Biochemist: How does a small helical binder grip a surface where leucines, valine, proline and glycines lie among charged and polar side chains? That is the problem posed by this site on a bacterial hemerythrin-like domain-containing protein.

The target is: MAELSFVSLLDIHKVLKELFLQHQESLLDGDLTRGAERLEEFERNLLRHIRDEEDLLLPVYVRAGAIPGGPPVLFTGEHKRMQELLAGFKQTLSSLAQTPDGRKRGILWLLDRQATFKNLMEHHDLREANILYPALDRVTSEAERREILGRCGPGSR

The starting minibinder is: SEEEVEEELKEIRETDEAMVAAYVKSEGGDFSPEDQEEKKKRYLRSFSSDRDMYRELLREALR

Co-folded model of the target and the binder:
Amino acid sequence: MAELSFVSLLDIHKVLKELFLQHQESLLDGDLTRGAERLEEFERNLLRHIRDEEDLLLPVYVRAGAIPGGPPVLFTGEHKRMQELLAGFKQTLSSLAQTPDGRKRGILWLLDRQATFKNLMEHHDLREANILYPALDRVTSEAERREILGRCGPGSR
Amino acid sequence: SEEEVEEELKEIRETDEAMVAAYVKSEGGDFSPEDQEEKKKRYLRSFSSDRDMYRELLREALR
């Protein structure tokens, strides 16, 4: 039997990374309709993951006490920053879809701006993998982990 | 206090540096030492770019 661990949530991070790449591939193809659809799918999965972490995981994480380099506000602040950047991408994409002139340069500009988001997401994912998820394992029983992880899920609603 | 904010920010930076270094090392020997250093810099860039955000978050949390 595989050990039950909050580190298994990294599988969701892989899904999110793939969805964002599919969004970016659509932009490279110049297919702004599919690009918008992929971004919405990414957003839906990201928001579910954020909601699970903030509603189900962070309240349990406080049992670990003060962890150097891991105050809970880092996670919620990074979540908020990711959502702010994402909203900006949605606005930019909508504007590009309405303006045929200079579309290729607009796509290049958008992809360039997205590097900041990808860096933030990668750094955030490492913080979760090395600090949040291991701490959750330390402060929960296997029964608690089974119950909590059973309530988390990719892509649901 | 501002001293507590700066001390916590220093702890976060130090923890992040160690975390990124361990991660880059664990990806194996496919990268040269120079490539490993650039990869570490890339992962830490978001902390540097958003430093004011992190400072404000800590300021609110420590009040």
């Amino acid at each position: 039997m595989a050990e039950l661990s909050f580190v298994s949530l990294l599988d969701i991070h892989k899904v999110l990374k793939e969805l964002f790449l599919q969004h970016q591939e659509s932009l490279l193809d110049g297919d702004l309709t599919r690009g918008a659809e992929r971004l919405e799918e990414f957003e839906r999965n990201l928001l579910r993951h954020i909601r699970d972490e903030e509603d189900l995981l962070l309240p349990v994480y406080v049992r670990a006490g003060a962890i150097p380099g891991g105050p809970p506000v880092l996670f919620t602040g990074e979540h908020k920053r990711m959502q702010e950047l994402l909203a900006g991408f949605k606005q930019t994409l909508s504007s590009l879809a309405q303006t045929p002139d200079g579309r290729k340069r607009g796509i290049l500009w958008l992809l360039d701006r997205q590097a900041t988001f990808k860096n933030l997401m990668e750094h955030h994912d490492l913080r979760e993998a090395n600090i949040l998820y291991p701490a959750l394992d330390r402060v929960t029983s296997e029964a608690e982990r089974r119950e909590i992880l059973g309530r988390c899920g990719p892509g649901s609603r | 206090s501002e001293e507590e904010v700066e001390e916590e920010l220093k702890e976060i930076r130090e923890t992040d540096e160690a975390m990124v270094a361990a991660y880059v090392k664990s990806e194996g020997g496919d990268f040269s030492p120079e490539d490993q250093e650039e990869k570490k810099k890339r992962y830490l860039r978001s902390f540097s770019s958003d430093r004011d955000m992190y400072r404000e978050l800590l300021r609110e949390a420590l009040r």

Structural biologist: It has to cover the nonpolar patches while giving buried polar groups a partner. All structures here are predicted, and the binding outcomes are computed from them rather than measured.

Biochemist: Take Y43->F. In binder helix 2, Y43 lies against target E122 and L126 and has a backbone hydrogen bond with H123.

Structural biologist: It is predicted to be tolerated. F43 rests on target H123 instead, and new contacts from binder R42 to target N119 and binder M53 to target G77 may compensate. Only improvements are carried forward, so the start remains the running best.

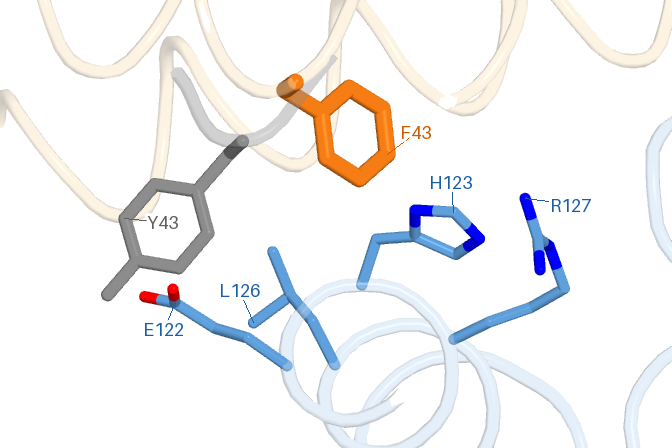
Y43->F beside target E122, H123, L126 and R127, with the old side chain gray, the new one orange and target residues blue. Here and below, any dashes link polar atoms that lie close in one sampled model; some don't hold up in repeat predictions, and the text doesn't count them.

Biochemist: What about M19->V/L57->W? M19 in helix 1 meets target L126, R127 and N130, while L57 in helix 3 covers target V73 and G77.

Structural biologist: Predicted binding hardly changes. V19 keeps only target N130, and W57 lies along target G77, E78 and R81. A loss at one position could be masking a gain at the other.

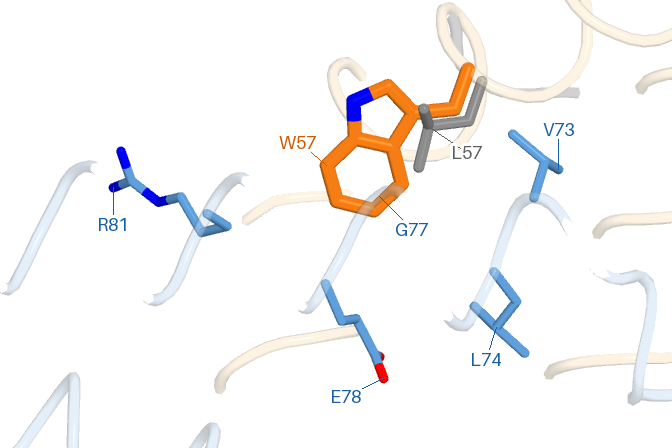
L57->W with target V73, L74, G77, E78 and R81.

Biochemist: And F47->S, where the helix 2 phenylalanine just grazes target H123?

Structural biologist: The mutation is predicted to be tolerated. S47 brushes target H123 and R127, while binder D16 loses target H123 and binder S46 loses target L120. The ring apparently contributes little.

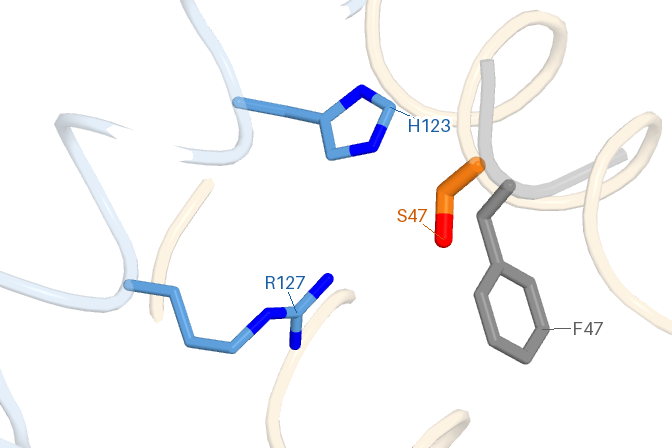
F47->S near target H123 and R127.

Biochemist: D16 in helix 1 sits against target H123, hydrogen-bonds to it and forms a salt bridge with R127. What does D16->S do?

Structural biologist: It leaves predicted binding about level. S16 hydrogen-bonds to both target residues, which may make up for the missing charge, although binder I12 leaves target G69 and binder S46 loses its hydrogen bond to H123.

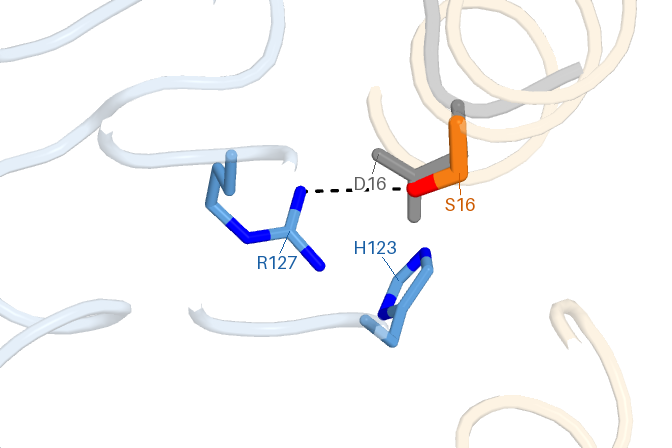
D16->S with target H123 and R127.

Biochemist: How about E8->K/T15->D in helix 1? E8 skims target P71, and T15 rests on target G69.

Structural biologist: The pair is predicted to be tolerated. K8 has no stable partner, and D15 only brushes target P68 and G69. Binder L57 gains target L74, while D16 and A61 lose packing against target H123 and V73, respectively. These contacts don't explain the unchanged outcome.

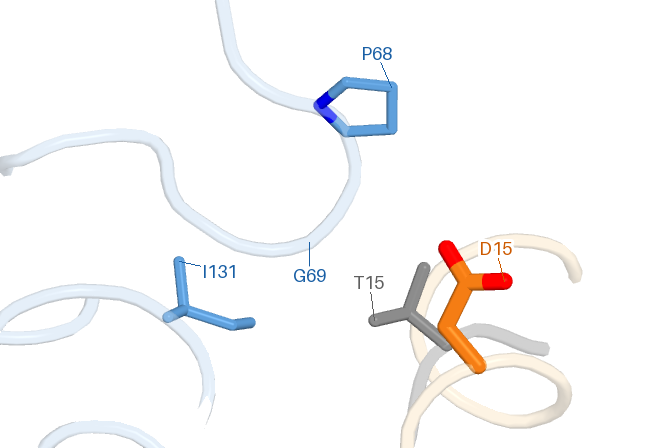
T15->D near target P68, G69 and I131.

Biochemist: R42 in helix 2 scarcely reaches target N119. What happens with R42->T?

Structural biologist: Binding is expected to stay much the same. T42 makes equally faint contact, so there is probably little to lose.

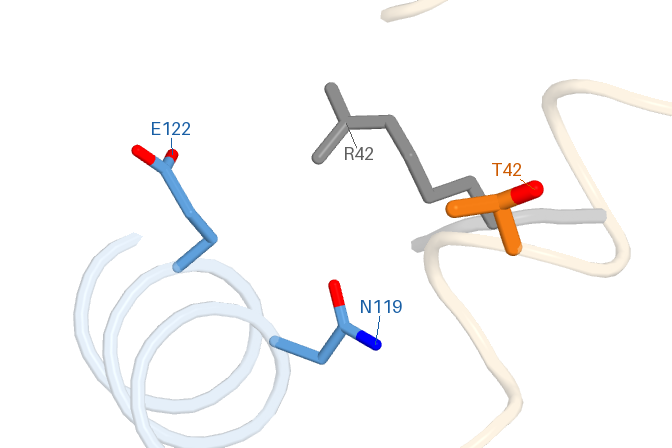
R42->T beside target N119 and E122.

Biochemist: And I12->V? This helix 1 isoleucine sits against target G69, P71 and L74.

Structural biologist: That is predicted to strengthen binding, and the mutant becomes the running best. V12 keeps target G69 and L74 but gives up P71. The smaller side chain may fit more comfortably by the loop, though the contacts alone don't explain the gain.

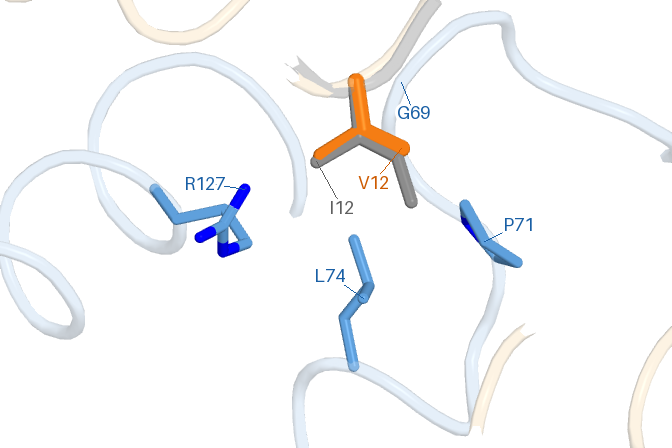
I12->V with target G69, P71, L74 and R127.

Biochemist: With V12 in place, what about L57->Y, at the leucine covering target V73 and G77?

Structural biologist: It is predicted to be damaging. Y57 keeps both and hydrogen-bonds to the G77 backbone, but binder S46 loses target L120, and binder D50 loses its salt bridge to target R81. Accommodating the ring may shift the binder.

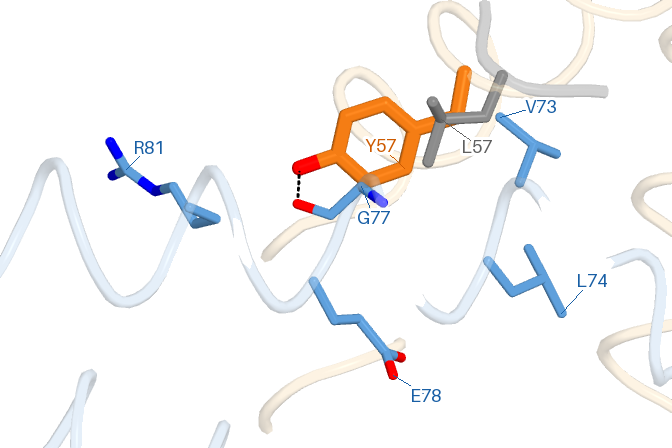
L57->Y among target V73, L74, G77, E78 and R81.

Biochemist: And L57->M, over the same V73 and G77?

Structural biologist: This is also predicted to weaken binding, although M57 keeps both and adds target L74. Leucine's shape may suit the patch, but size alone is no explanation, since tryptophan is predicted to be tolerated alongside M19->V.

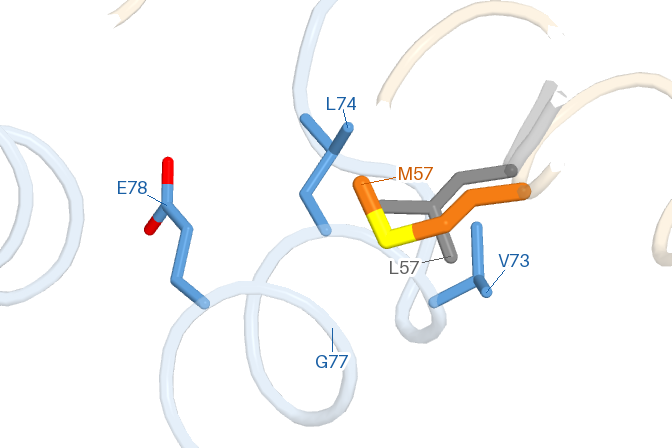
L57->M with target V73, L74, G77 and E78.

Biochemist: E11 in helix 1 leans on target P68. How does E11->Y fare?

Structural biologist: It is predicted to be tolerated, without displacing the running best. Y11 finds no lasting contact, binder T15 loses target G69, and binder L57 gains target L74. The P68 contact seems dispensable.

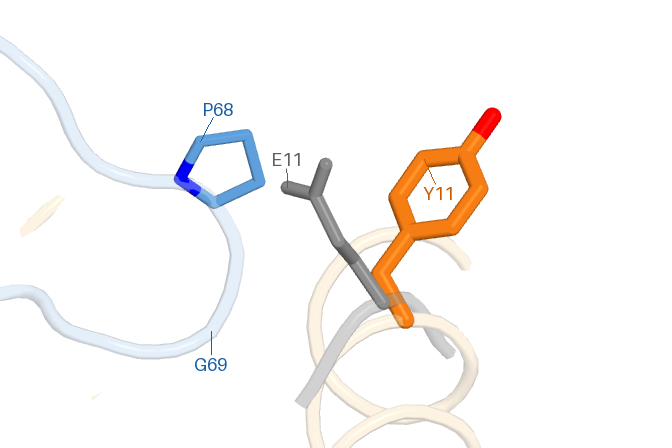
E11->Y near target P68 and G69.

Biochemist: What of L58->F in helix 3, where leucine lightly touches target P71 and L74?

Structural biologist: The mutant is predicted to bind more weakly. F58 presses against target P71 and V73, so closer contact is not enough; perhaps its bulk disturbs how the helix sits.

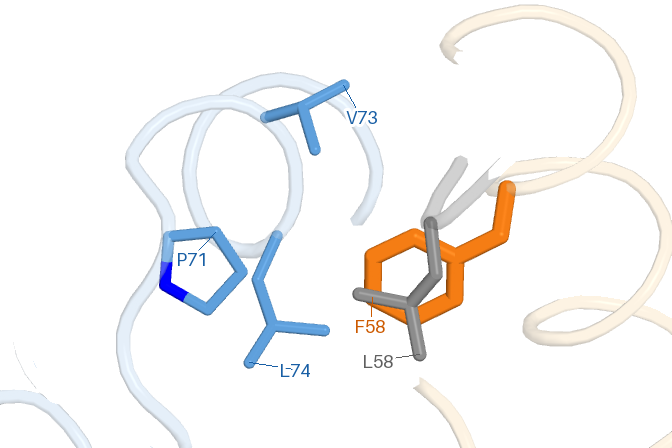
L58->F beside target P71, V73 and L74.

Biochemist: Y23 in helix 1 lies on target L126. What does Y23->L change?

Structural biologist: Very little in predicted binding. L23 still covers L126, suggesting that this nonpolar contact needs no aromatic ring.

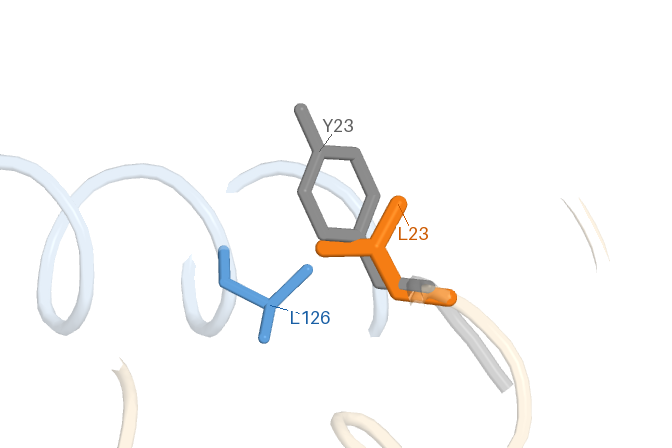
Y23->L with target L126.

Biochemist: And M53->D, at the helix 3 methionine lying against target R81?

Structural biologist: It is predicted to be severely damaging. D53 hardly reaches R81. Binder S46 trades target L120 and H123 for N119, while binder E8 gains target P71 and E11 loses P68. Methionine probably covers the arginine's hydrocarbon stem, which a short carboxylate cannot do despite its complementary charge.

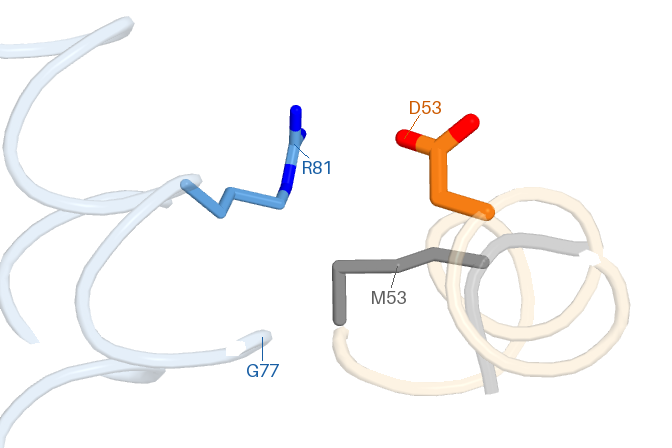
M53->D near target G77 and R81.

Biochemist: What about E8->Y, at the glutamate that skims target P71?

Structural biologist: It is predicted to be advantageous and joins V12 in the running best. Y8 settles against P71, plausibly because aromatic faces pair well with proline rings. Binder L57 and L58 gain target L74, and E60 gains V73, while binder E11 loses target P68 and V12 loses L74.

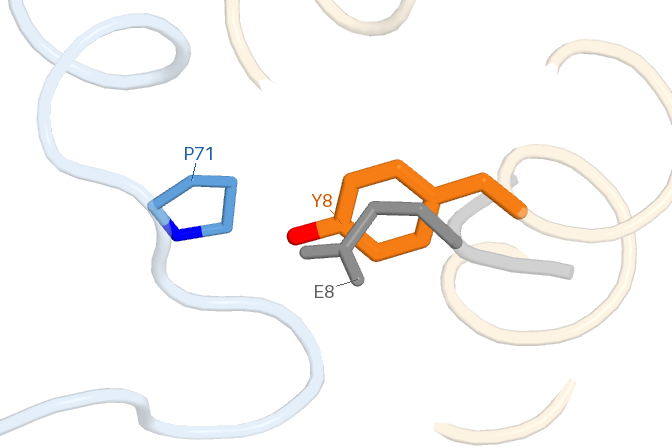
E8->Y with target P71.

Biochemist: And R45->K/Y54->R? R45 in helix 2 grazes target N119; Y54 in helix 3 lies against target L74 and E78, hydrogen-bonding to the latter.

Structural biologist: The pair is predicted to weaken binding greatly. No reliable bound arrangement emerges, so new contacts cannot be described. Losing the well-packed tyrosine is the likelier cause, but neither mutation is seen alone.

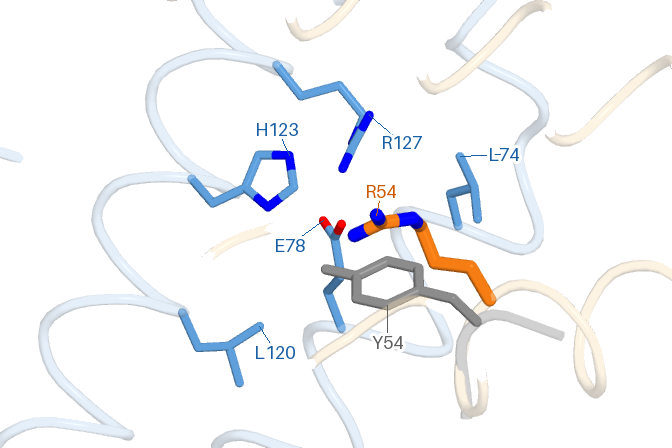
Y54->R with target L74, E78, L120, H123 and R127.

Biochemist: How about M19->I/D50->F? M19 meets target L126, R127 and N130, and D50, in a binder loop, lies against target R81 and forms a salt bridge with it.

Structural biologist: Together they are predicted to strengthen binding, and both are kept. I19 contacts target N130 and I131, F50 spreads across target R81, L85 and L120, and binder R42 gains a salt bridge to target E122. Covering those leucines may outweigh the lost ion pair, though neither mutation can be credited separately.

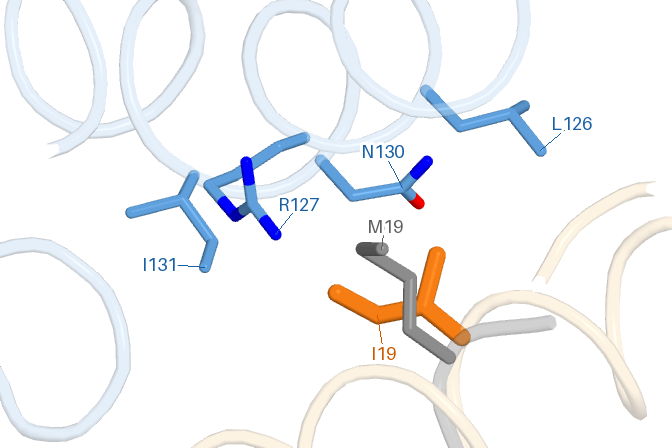
M19->I among target L126, R127, N130 and I131.

Biochemist: Which design is best overall?

Structural biologist: The one carrying E8->Y/I12->V/M19->I/D50->F, which has a confidently modelled interface and is predicted to bind far better than the start.

Its sequence is: SEEEVEEYLKEVRETDEAIVAAYVKSEGGDFSPEDQEEKKKRYLRSFSSFRDMYRELLREALR

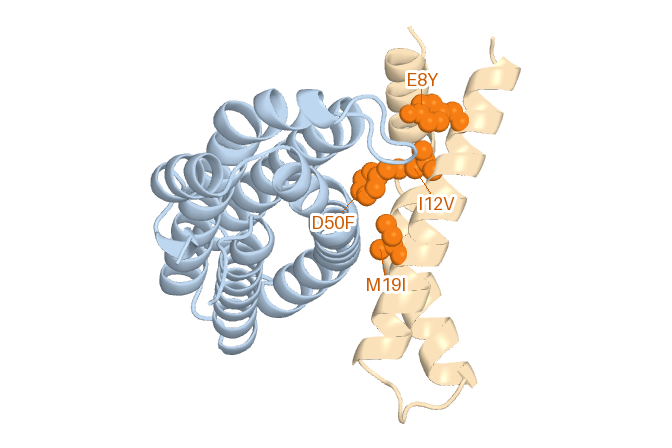
The whole final complex, with the target pale blue, the binder pale orange and side chains that differ from the start as orange spheres.

Biochemist: So what does this target want from a binder?

Structural biologist: The predictions favor well-fitted nonpolar packing. In binder helix 3, that means methionine at 53 against target R81, leucine at 57 over target V73, L74 and G77, and probably tyrosine at 54 against target L74 and E78. They also favor tyrosine at binder position 8 on target P71, valine at 12, and, as a pair, isoleucine at 19 by target I131 with phenylalanine at 50 over target L85 and L120.

Around target H123, binder D16, Y43 and S46 supply hydrogen bonds, with room for serine at 16 or phenylalanine at 43. The predictions argue against aspartate at 53, tyrosine or methionine at 57, phenylalanine at 58, and R45->K/Y54->R. On this surface, an opposite charge or an extra contact seems a poor substitute for a side chain that fits.